Reading the interface of a minibinder against Cas2

The starting design is a 78-residue minibinder with three helices, two of which lie against the strands of bacterial Cas2, a CRISPR-associated endoribonuclease.

Target sequence: MLVISYDISDDKLRTRFSKMLTKHGAIRLQNSVYEINNTNRVIDNMITIIEETFAKKFGGGDSVIIFDVSTVKLKKYGNAIHRDTDIVYF

Starting binder sequence: SPEEILAEAMLLLQTIFLLLVEAWKQFAGSPEHQRRLDKLHNRAFKIALKIGDTGSATEEDVAELRDIKAQIEAISAE

Predicted structure:
């Protein structure tokens, strides 16, 4: 299970992001917080879309955190630096 | 060690996000609980952003995450 939490300032981009998440089978828990359980292939495709389409459009205050709660793996996108940092612990 | 501090912070984040998922569902009909949980989520989110940016955690981060976890647990017991 992944938990996706984001802060996207632009209303149009935020709406597009949430629609992209629901197209991949994510379920909304709260404003700007989604859970997703899907196949690795679907998850990998979603992550590619985030990295290649959405993260490039983020402004200085925009961010997305993806946390794989089963592996304690955190991915972070945004904050004016387009970096993908995979941190694997345990 | 820095590695041990980071590992503890990541485990606390795992626990916090699992507790938040369950608490948001438990209190779906309570705007007051939702508001309190959302504030705690926002505190944890800022720490997760910092860890994602730096690849590290501090003793202060761990202390803040322990406090956040304790407050979520208290809300869940209401």
């Amino acid at each position: 299970m992944l938990v996706i939490s984001y802060d996207i300032s632009d209303d149009k981009l935020r709406t597009r992001f949430s629609k992209m998440l629901t197209k991949h089978g994510a379920i909304r828990l709260q404003n700007s917080v989604y859970e997703i359980n899907n196949t690795n292939r679907v998850i990998d495709n979603m992550i590619t879309i985030i990295e290649e389409t959405f993260a490039k459009k983020f402004g200085g205050g925009d961010s997305v955190i993806i946390f794989d709660v089963s592996t304690v793996k955190l991915k972070k996108y945004g904050n004016a630096i387009h970096r993908d940092t995979d941190i694997v612990y345990f | 060690s820095p590695e041990e501090i980071l590992a503890e912070a990541m485990l606390l984040l795992q626990t916090i996000f699992l507790l938040l998922v369950e608490a948001w569902k438990q209190f779906a009909g309570s705007p007051e609980h939702q508001r309190r949980l959302d504030k705690l989520h926002n505190r944890a989110f800022k720490i997760a952003l910092k860890i994602g940016d730096t690849g590290s955690a501090t003793e202060e981060d761990v202390a803040e995450l322990r406090d956040i976890k304790a407050q979520i647990e208290a809300i869940s017991a209401e």

The binder's first helix sets M10, L13, Q14, F17 and L18 against a nonpolar patch around the target's V3, F67, V69 and V72. Further along, its W24 covers the target's L29, Q30 and V33, and its K25 pairs with the target's E35. The second helix brings H41, F45 and L49 to the target's S5, Y6, S63 and I65, and D53 to the target's K76. All structures and effects on binding here are computed, and none is measured. Every mutation is in the binder.

Does L13K tend to improve or spoil binding? It is predicted to spoil it badly. L13 rests on the target's F67, whereas the lysine mutant cannot be placed reliably on the target. Burying a charge against an aromatic ring, with no acidic partner, is probably too costly.

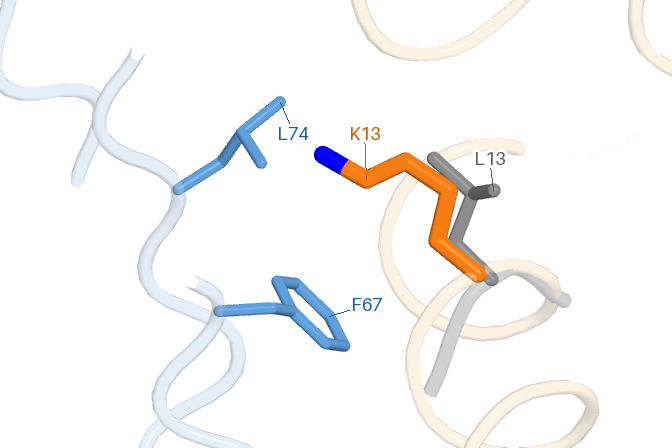
L13K beside the target's F67 and L74, with the old side chain gray, the new one orange and target residues blue. Throughout, dashed lines are the polar contacts of just the one model drawn; a bond that most other predictions lack is treated as absent in the text.

True or false: M10I/W24Q/G52D would outperform the starting design? False, it is predicted to fall far short, with no dependable pose. M10 reaches the target's F67, V72, L74 and Y89, and W24 covers its L29, Q30 and V33. Shrinking both may strip away nonpolar contact while aspartate crowds the spot near the target's L74, but the three effects cannot be separated.

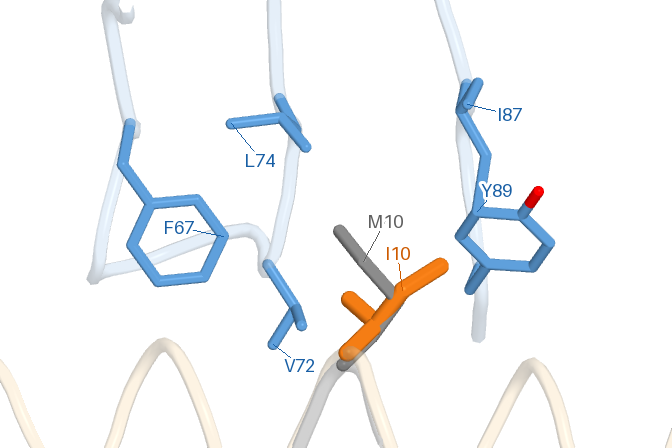
M10I among the target's F67, V72, L74, I87 and Y89.

Which way does L18R/K25F/F45H shift affinity? Sharply downward, by prediction, and the placement becomes uncertain. L18 touches the target's V69, K25 pairs with its E35, and F45 lies over its S5, Y6 and I65. Two nonpolar side chains turn polar and a salt bridge loses its charge, so any of them could be responsible.

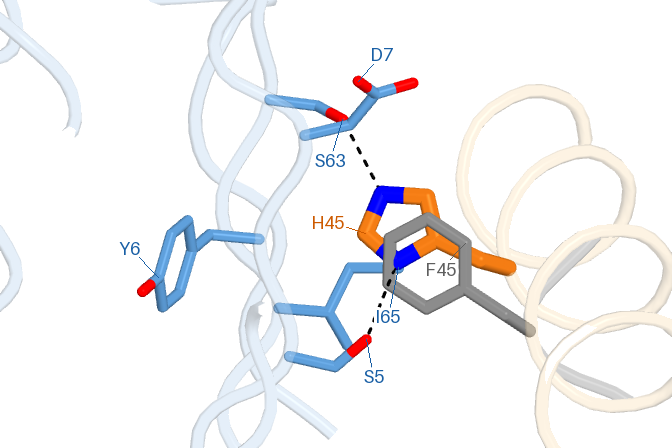
F45H with the target's S5, Y6, D7, S63 and I65.

Does L6P help or hurt? It is predicted to help, and becomes the best design so far. L6 leans on the target's Y89, while proline has no lasting contact. The binder shifts, bringing its V21 onto the target's V3, but its A7 leaves the target's F90 and its M10 leaves F67 and V72. These contacts do not explain the gain, especially as proline usually disturbs a helix.

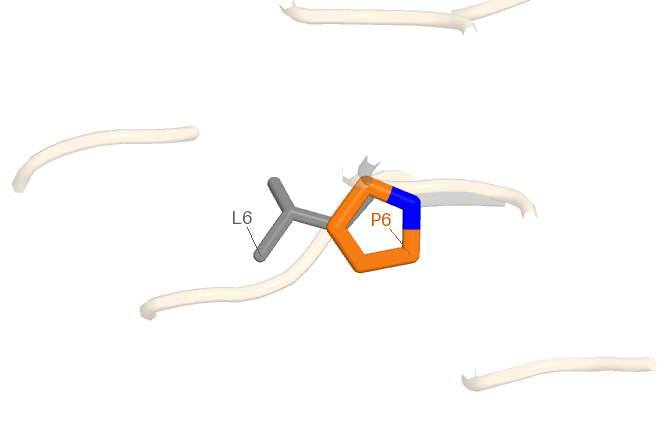
L6P, with no target residue near enough to draw.

Would Q14I/K25L/L49H beat the proline design? No, it is expected to do far worse, and no reliable pose emerges. Q14 only grazes the target around V69, but K25 holds the salt bridge to the target's E35 and L49 sits on its S63 and I65. Losing that charge pair or the leucine's fit may matter.

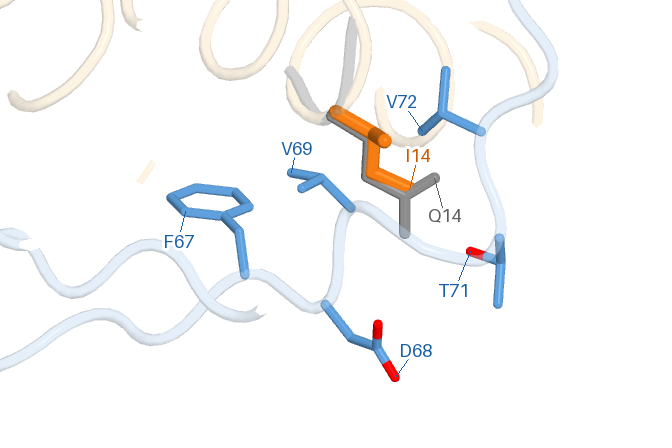
Q14I near the target's F67, D68, V69, T71 and V72.

In which direction does L18E move affinity? Downward, the prediction says. Leucine nestles against the target's V69, and glutamate scarcely reaches it. A carboxylate prefers water to valine, so a useful nonpolar contact is probably lost.

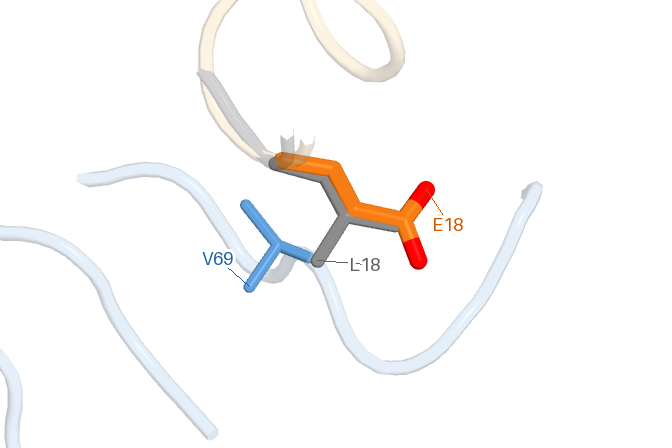
L18E next to the target's V69.

Does A77H improve binding or spoil it? It seems to do neither in the model, and is not kept. Neither side chain at this third-helix position stays in touch with the target. The binder's M10 picks up the target's G78, to no evident benefit.

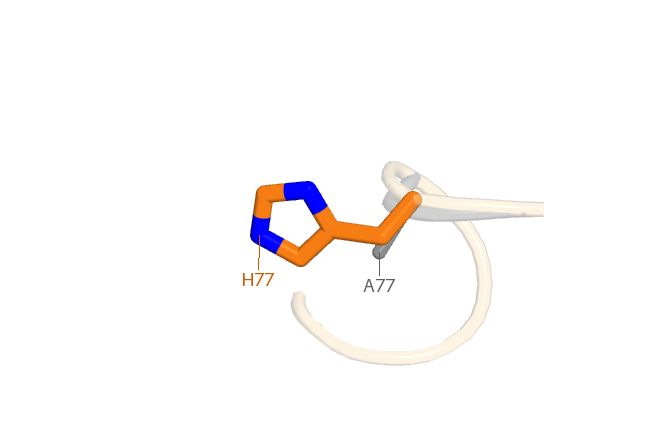
A77H, with no target residue within drawing range.

True or false: E22L/F45Y/S76A would outdo the best design so far? False, it is predicted to be much weaker and has no trustworthy placement. The binder's E22 and S76 lack steady contacts, while F45 fits against the target's S5, Y6, D7 and I65. Tyrosine's hydroxyl may find no room there, though the other mutations could also contribute.

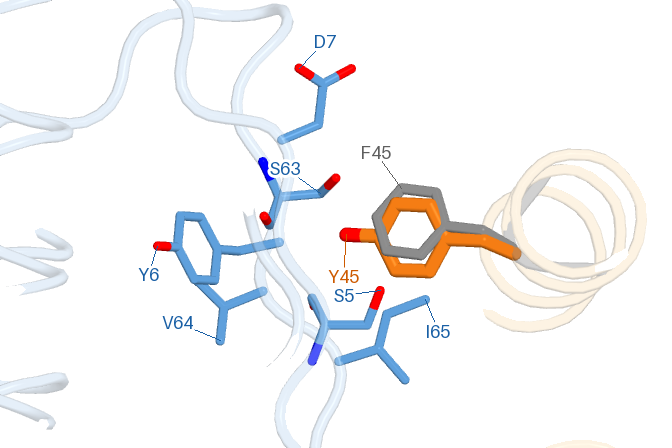
F45Y against the target's S5, Y6, D7, S63, V64 and I65.

Where does Q14A/L18F/E73R send affinity? It likely drops, according to the model. The pose shifts, A14 meets the target's V72, and F18 keeps leucine's contact with the target's V69. Position 73 stays clear of the interface. Nonpolar contact survives, so the contacts offer no clear cause.

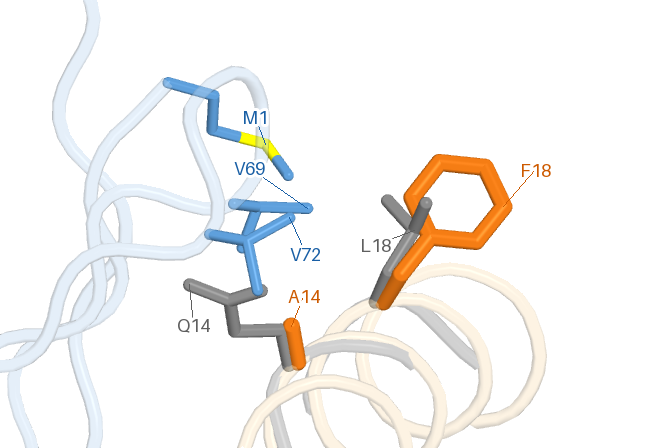
Q14A and L18F with the target's M1, V69 and V72.

Does Q34D/A48F/L49R tend to strengthen or weaken binding? It is predicted to weaken it. D34 keeps a hydrogen bond to the target's Q30, and F48 reaches the target's I65, F67 and I87. R49 gives up the target's I65 but forms a salt bridge with its D7 and hydrogen bonds to its S63 and G61 backbone. The pose moves, and the new bonds may not repay the cost of taking arginine out of water. More contacts need not mean a better design.

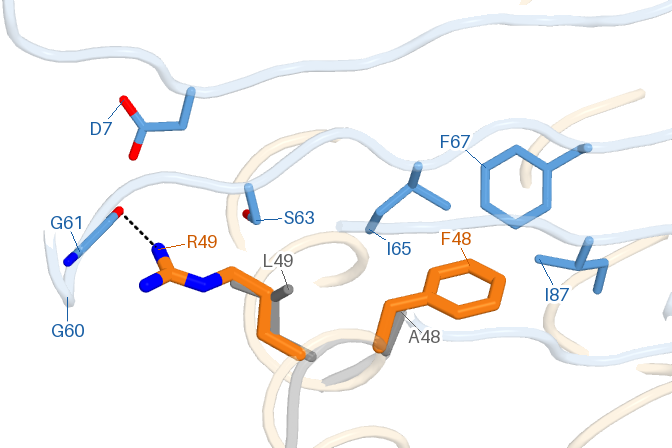
L49R and A48F with the target's D7, G60, G61, S63, I65, F67 and I87.

Would Q14E/L19V/K69F outperform the best design so far? No, it is expected to underperform. Binder positions 19 and 69 have no steady contact before or after. Position 14 trades its light touch around the target's V69 for contact with the target's K75, without a salt bridge. The acid may suit this edge poorly, or the other mutations may unsettle the binder itself.

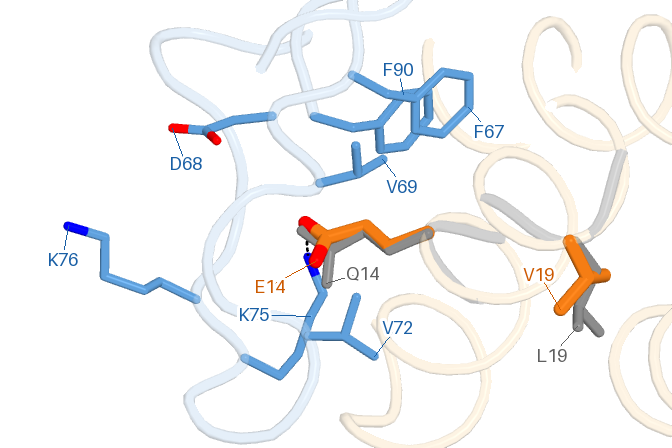
Q14E and L19V with the target's F67, D68, V69, V72, K75, K76 and F90.

Which way does affinity go with W24K/L49E/I51V? Steeply down, by prediction, with no dependable pose. The binder's I51 has no steady contact, but W24 covers the target's L29, Q30 and V33, and L49 its S63 and I65. Charging both of these nonpolar positions is the likeliest cause.

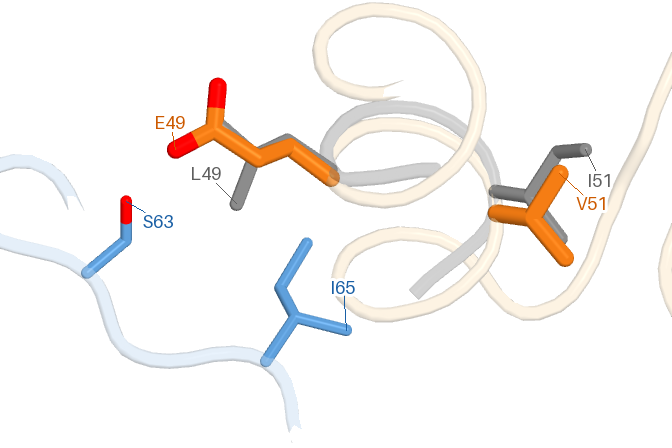
L49E and I51V near the target's S63 and I65.

Does L18V/E22L/A77S improve or spoil binding? It is predicted to spoil it severely, leaving the placement uncertain. Only L18 has a steady contact, with the target's V69. Valine is shorter and less comfortable in a helix, but E22L has now appeared in two heavy losses and is also a suspect.

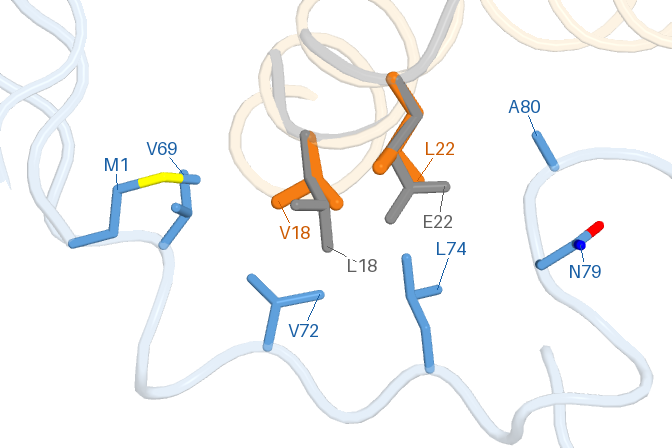
L18V and E22L with the target's M1, V69, V72, L74, N79 and A80.

True or false: P6M would bind better than the proline design? False, it is predicted to bind less well. Neither residue holds a target contact. The binder shifts, its D38 gaining a hydrogen bond to the target's Q30 and its V21 leaving the target's V3. Position 6 seems to act indirectly, through the pose.

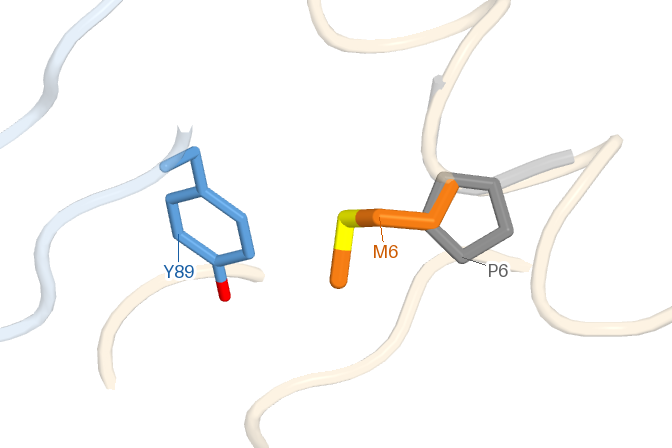
P6M with the target's Y89.

In which direction does P6L/W24Y/A44V shift affinity? Strongly upward, by prediction, and this becomes the best design so far. Y24 keeps the target's L29 and Q30 but releases its V33, while L6 and V44 make no steady contact. In the shifted pose the binder's V21 leaves the target's V3, its M10 regains the target's V72, and its Q14 meets the target's F67 and hydrogen bonds to the V69 backbone. Leucine 6 merely restores the starting residue, so the advance over the start lies with W24Y and A44V. A smaller ring or a fuller second helix may seat the binder better, but neither is tested alone.

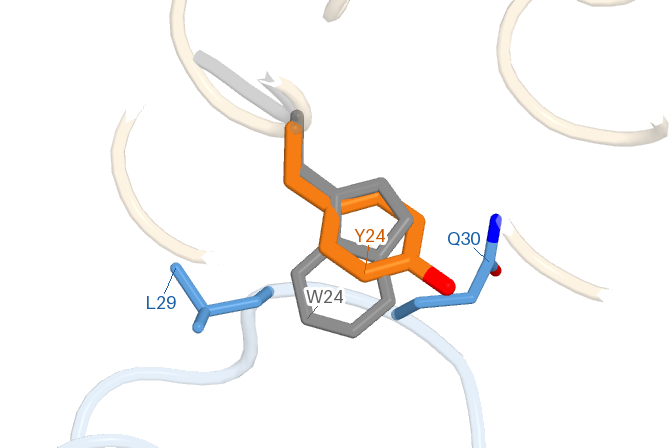
W24Y beside the target's L29 and Q30.

Does D53K help or hurt this new design? It is predicted to hurt greatly. D53 forms a salt bridge with the target's K76, whereas lysine only brushes the target's S63 and T85. The binder moves, finding the target's Y77 and F90 but losing its M10, F17 and L49 contacts with the target's V72, V3 and K76, respectively. Turning attraction into repulsion probably dislodges it.

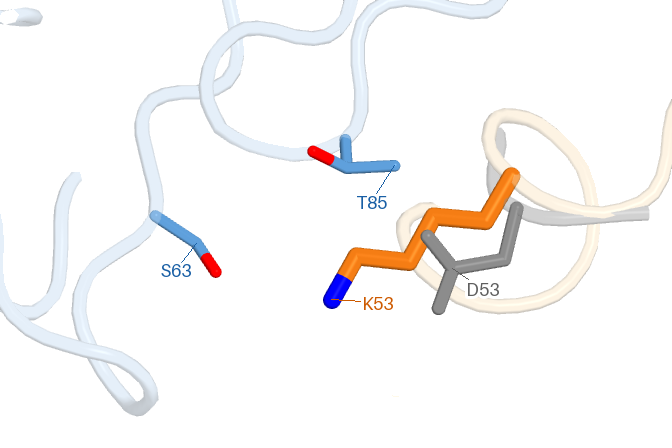
D53K with the target's S63 and T85.

Would F17M/K25V/G52V surpass the best design so far? No, it is expected to trail far behind. M17 still touches the target's V3 and F67, and V52 gains its K76 and V88, but V25 loses the bridge to its E35 and hardly reaches its L29. The binder's Q14 and I51 also let go of the target's F67 and L74. The missing bridge is a plausible cause, as are the lost ring and added bulk at 52.

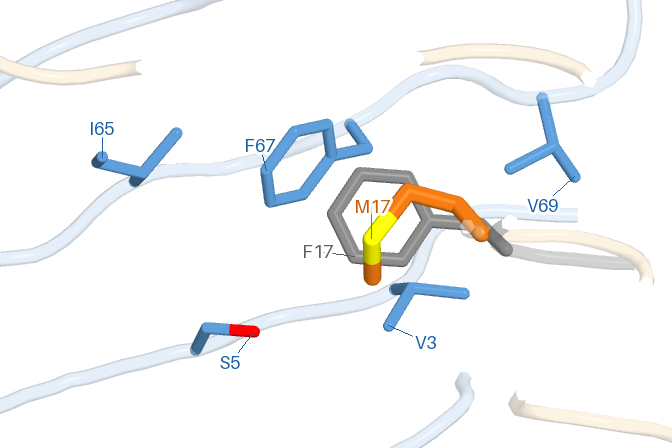
F17M among the target's V3, S5, I65, F67 and V69.

Which way does L13I/Q14R/D53W move affinity? Far downward, the model predicts, and it finds no reliable pose. The mutations alter L13's fit on the target's F67, replace the glutamine bonded to the target's V69 backbone, and remove the bridge to the target's K76. Their shares are unknown.

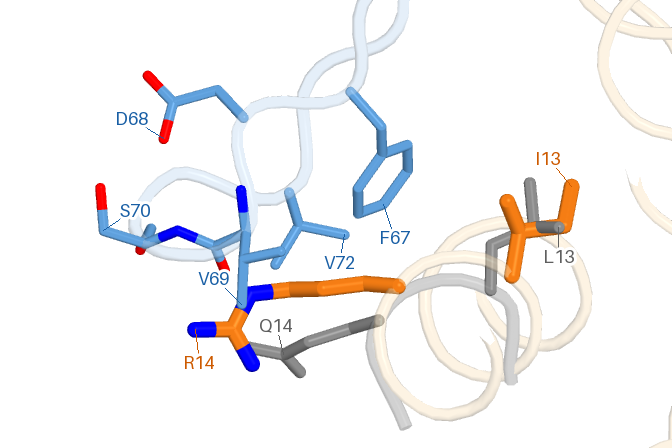
Q14R and L13I with the target's F67, D68, V69, S70 and V72.

The best design overall is therefore the starting binder with W24Y/A44V. Its modelled interface is confident, and it is predicted to bind far better than the start.

Final binder sequence: SPEEILAEAMLLLQTIFLLLVEAYKQFAGSPEHQRRLDKLHNRVFKIALKIGDTGSATEEDVAELRDIKAQIEAISAE

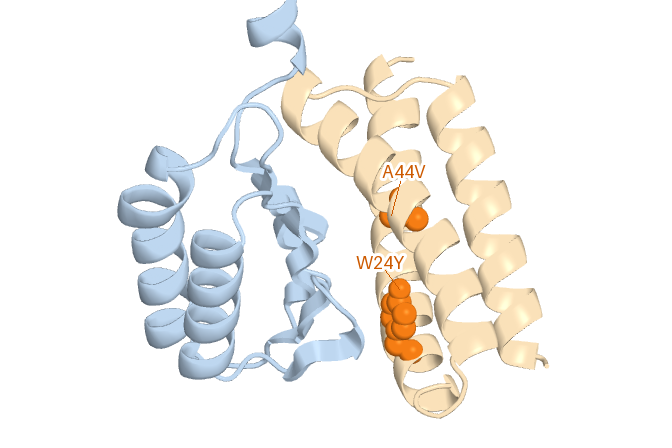
The final complex, with the target pale blue, the binder pale orange and side chains that differ from the start as orange spheres.

What, then, does this target want? The predictions favor nonpolar side chains along the binder's first helix, with M10, L13, F17, L18 and V21 covering the target's V72, F67, V3, V69 and L29, and Q14 bonding to the target's V69 backbone. They favor an aromatic at binder position 24 over the target's L29 and Q30, best as tyrosine accompanied by V44. On the second helix, they favor keeping H41 bonded to the target's S5, and F45 and L49 against its I65. Two charge pairs flank this surface, binder K25 with target E35 and binder D53 with target K76.

Single mutations give the clearest predicted warnings: avoid lysine at binder positions 13 and 53 and glutamate at 18. Replacing K25, F45 or L49 also fares poorly every time, although only in combinations, so that advice is less certain.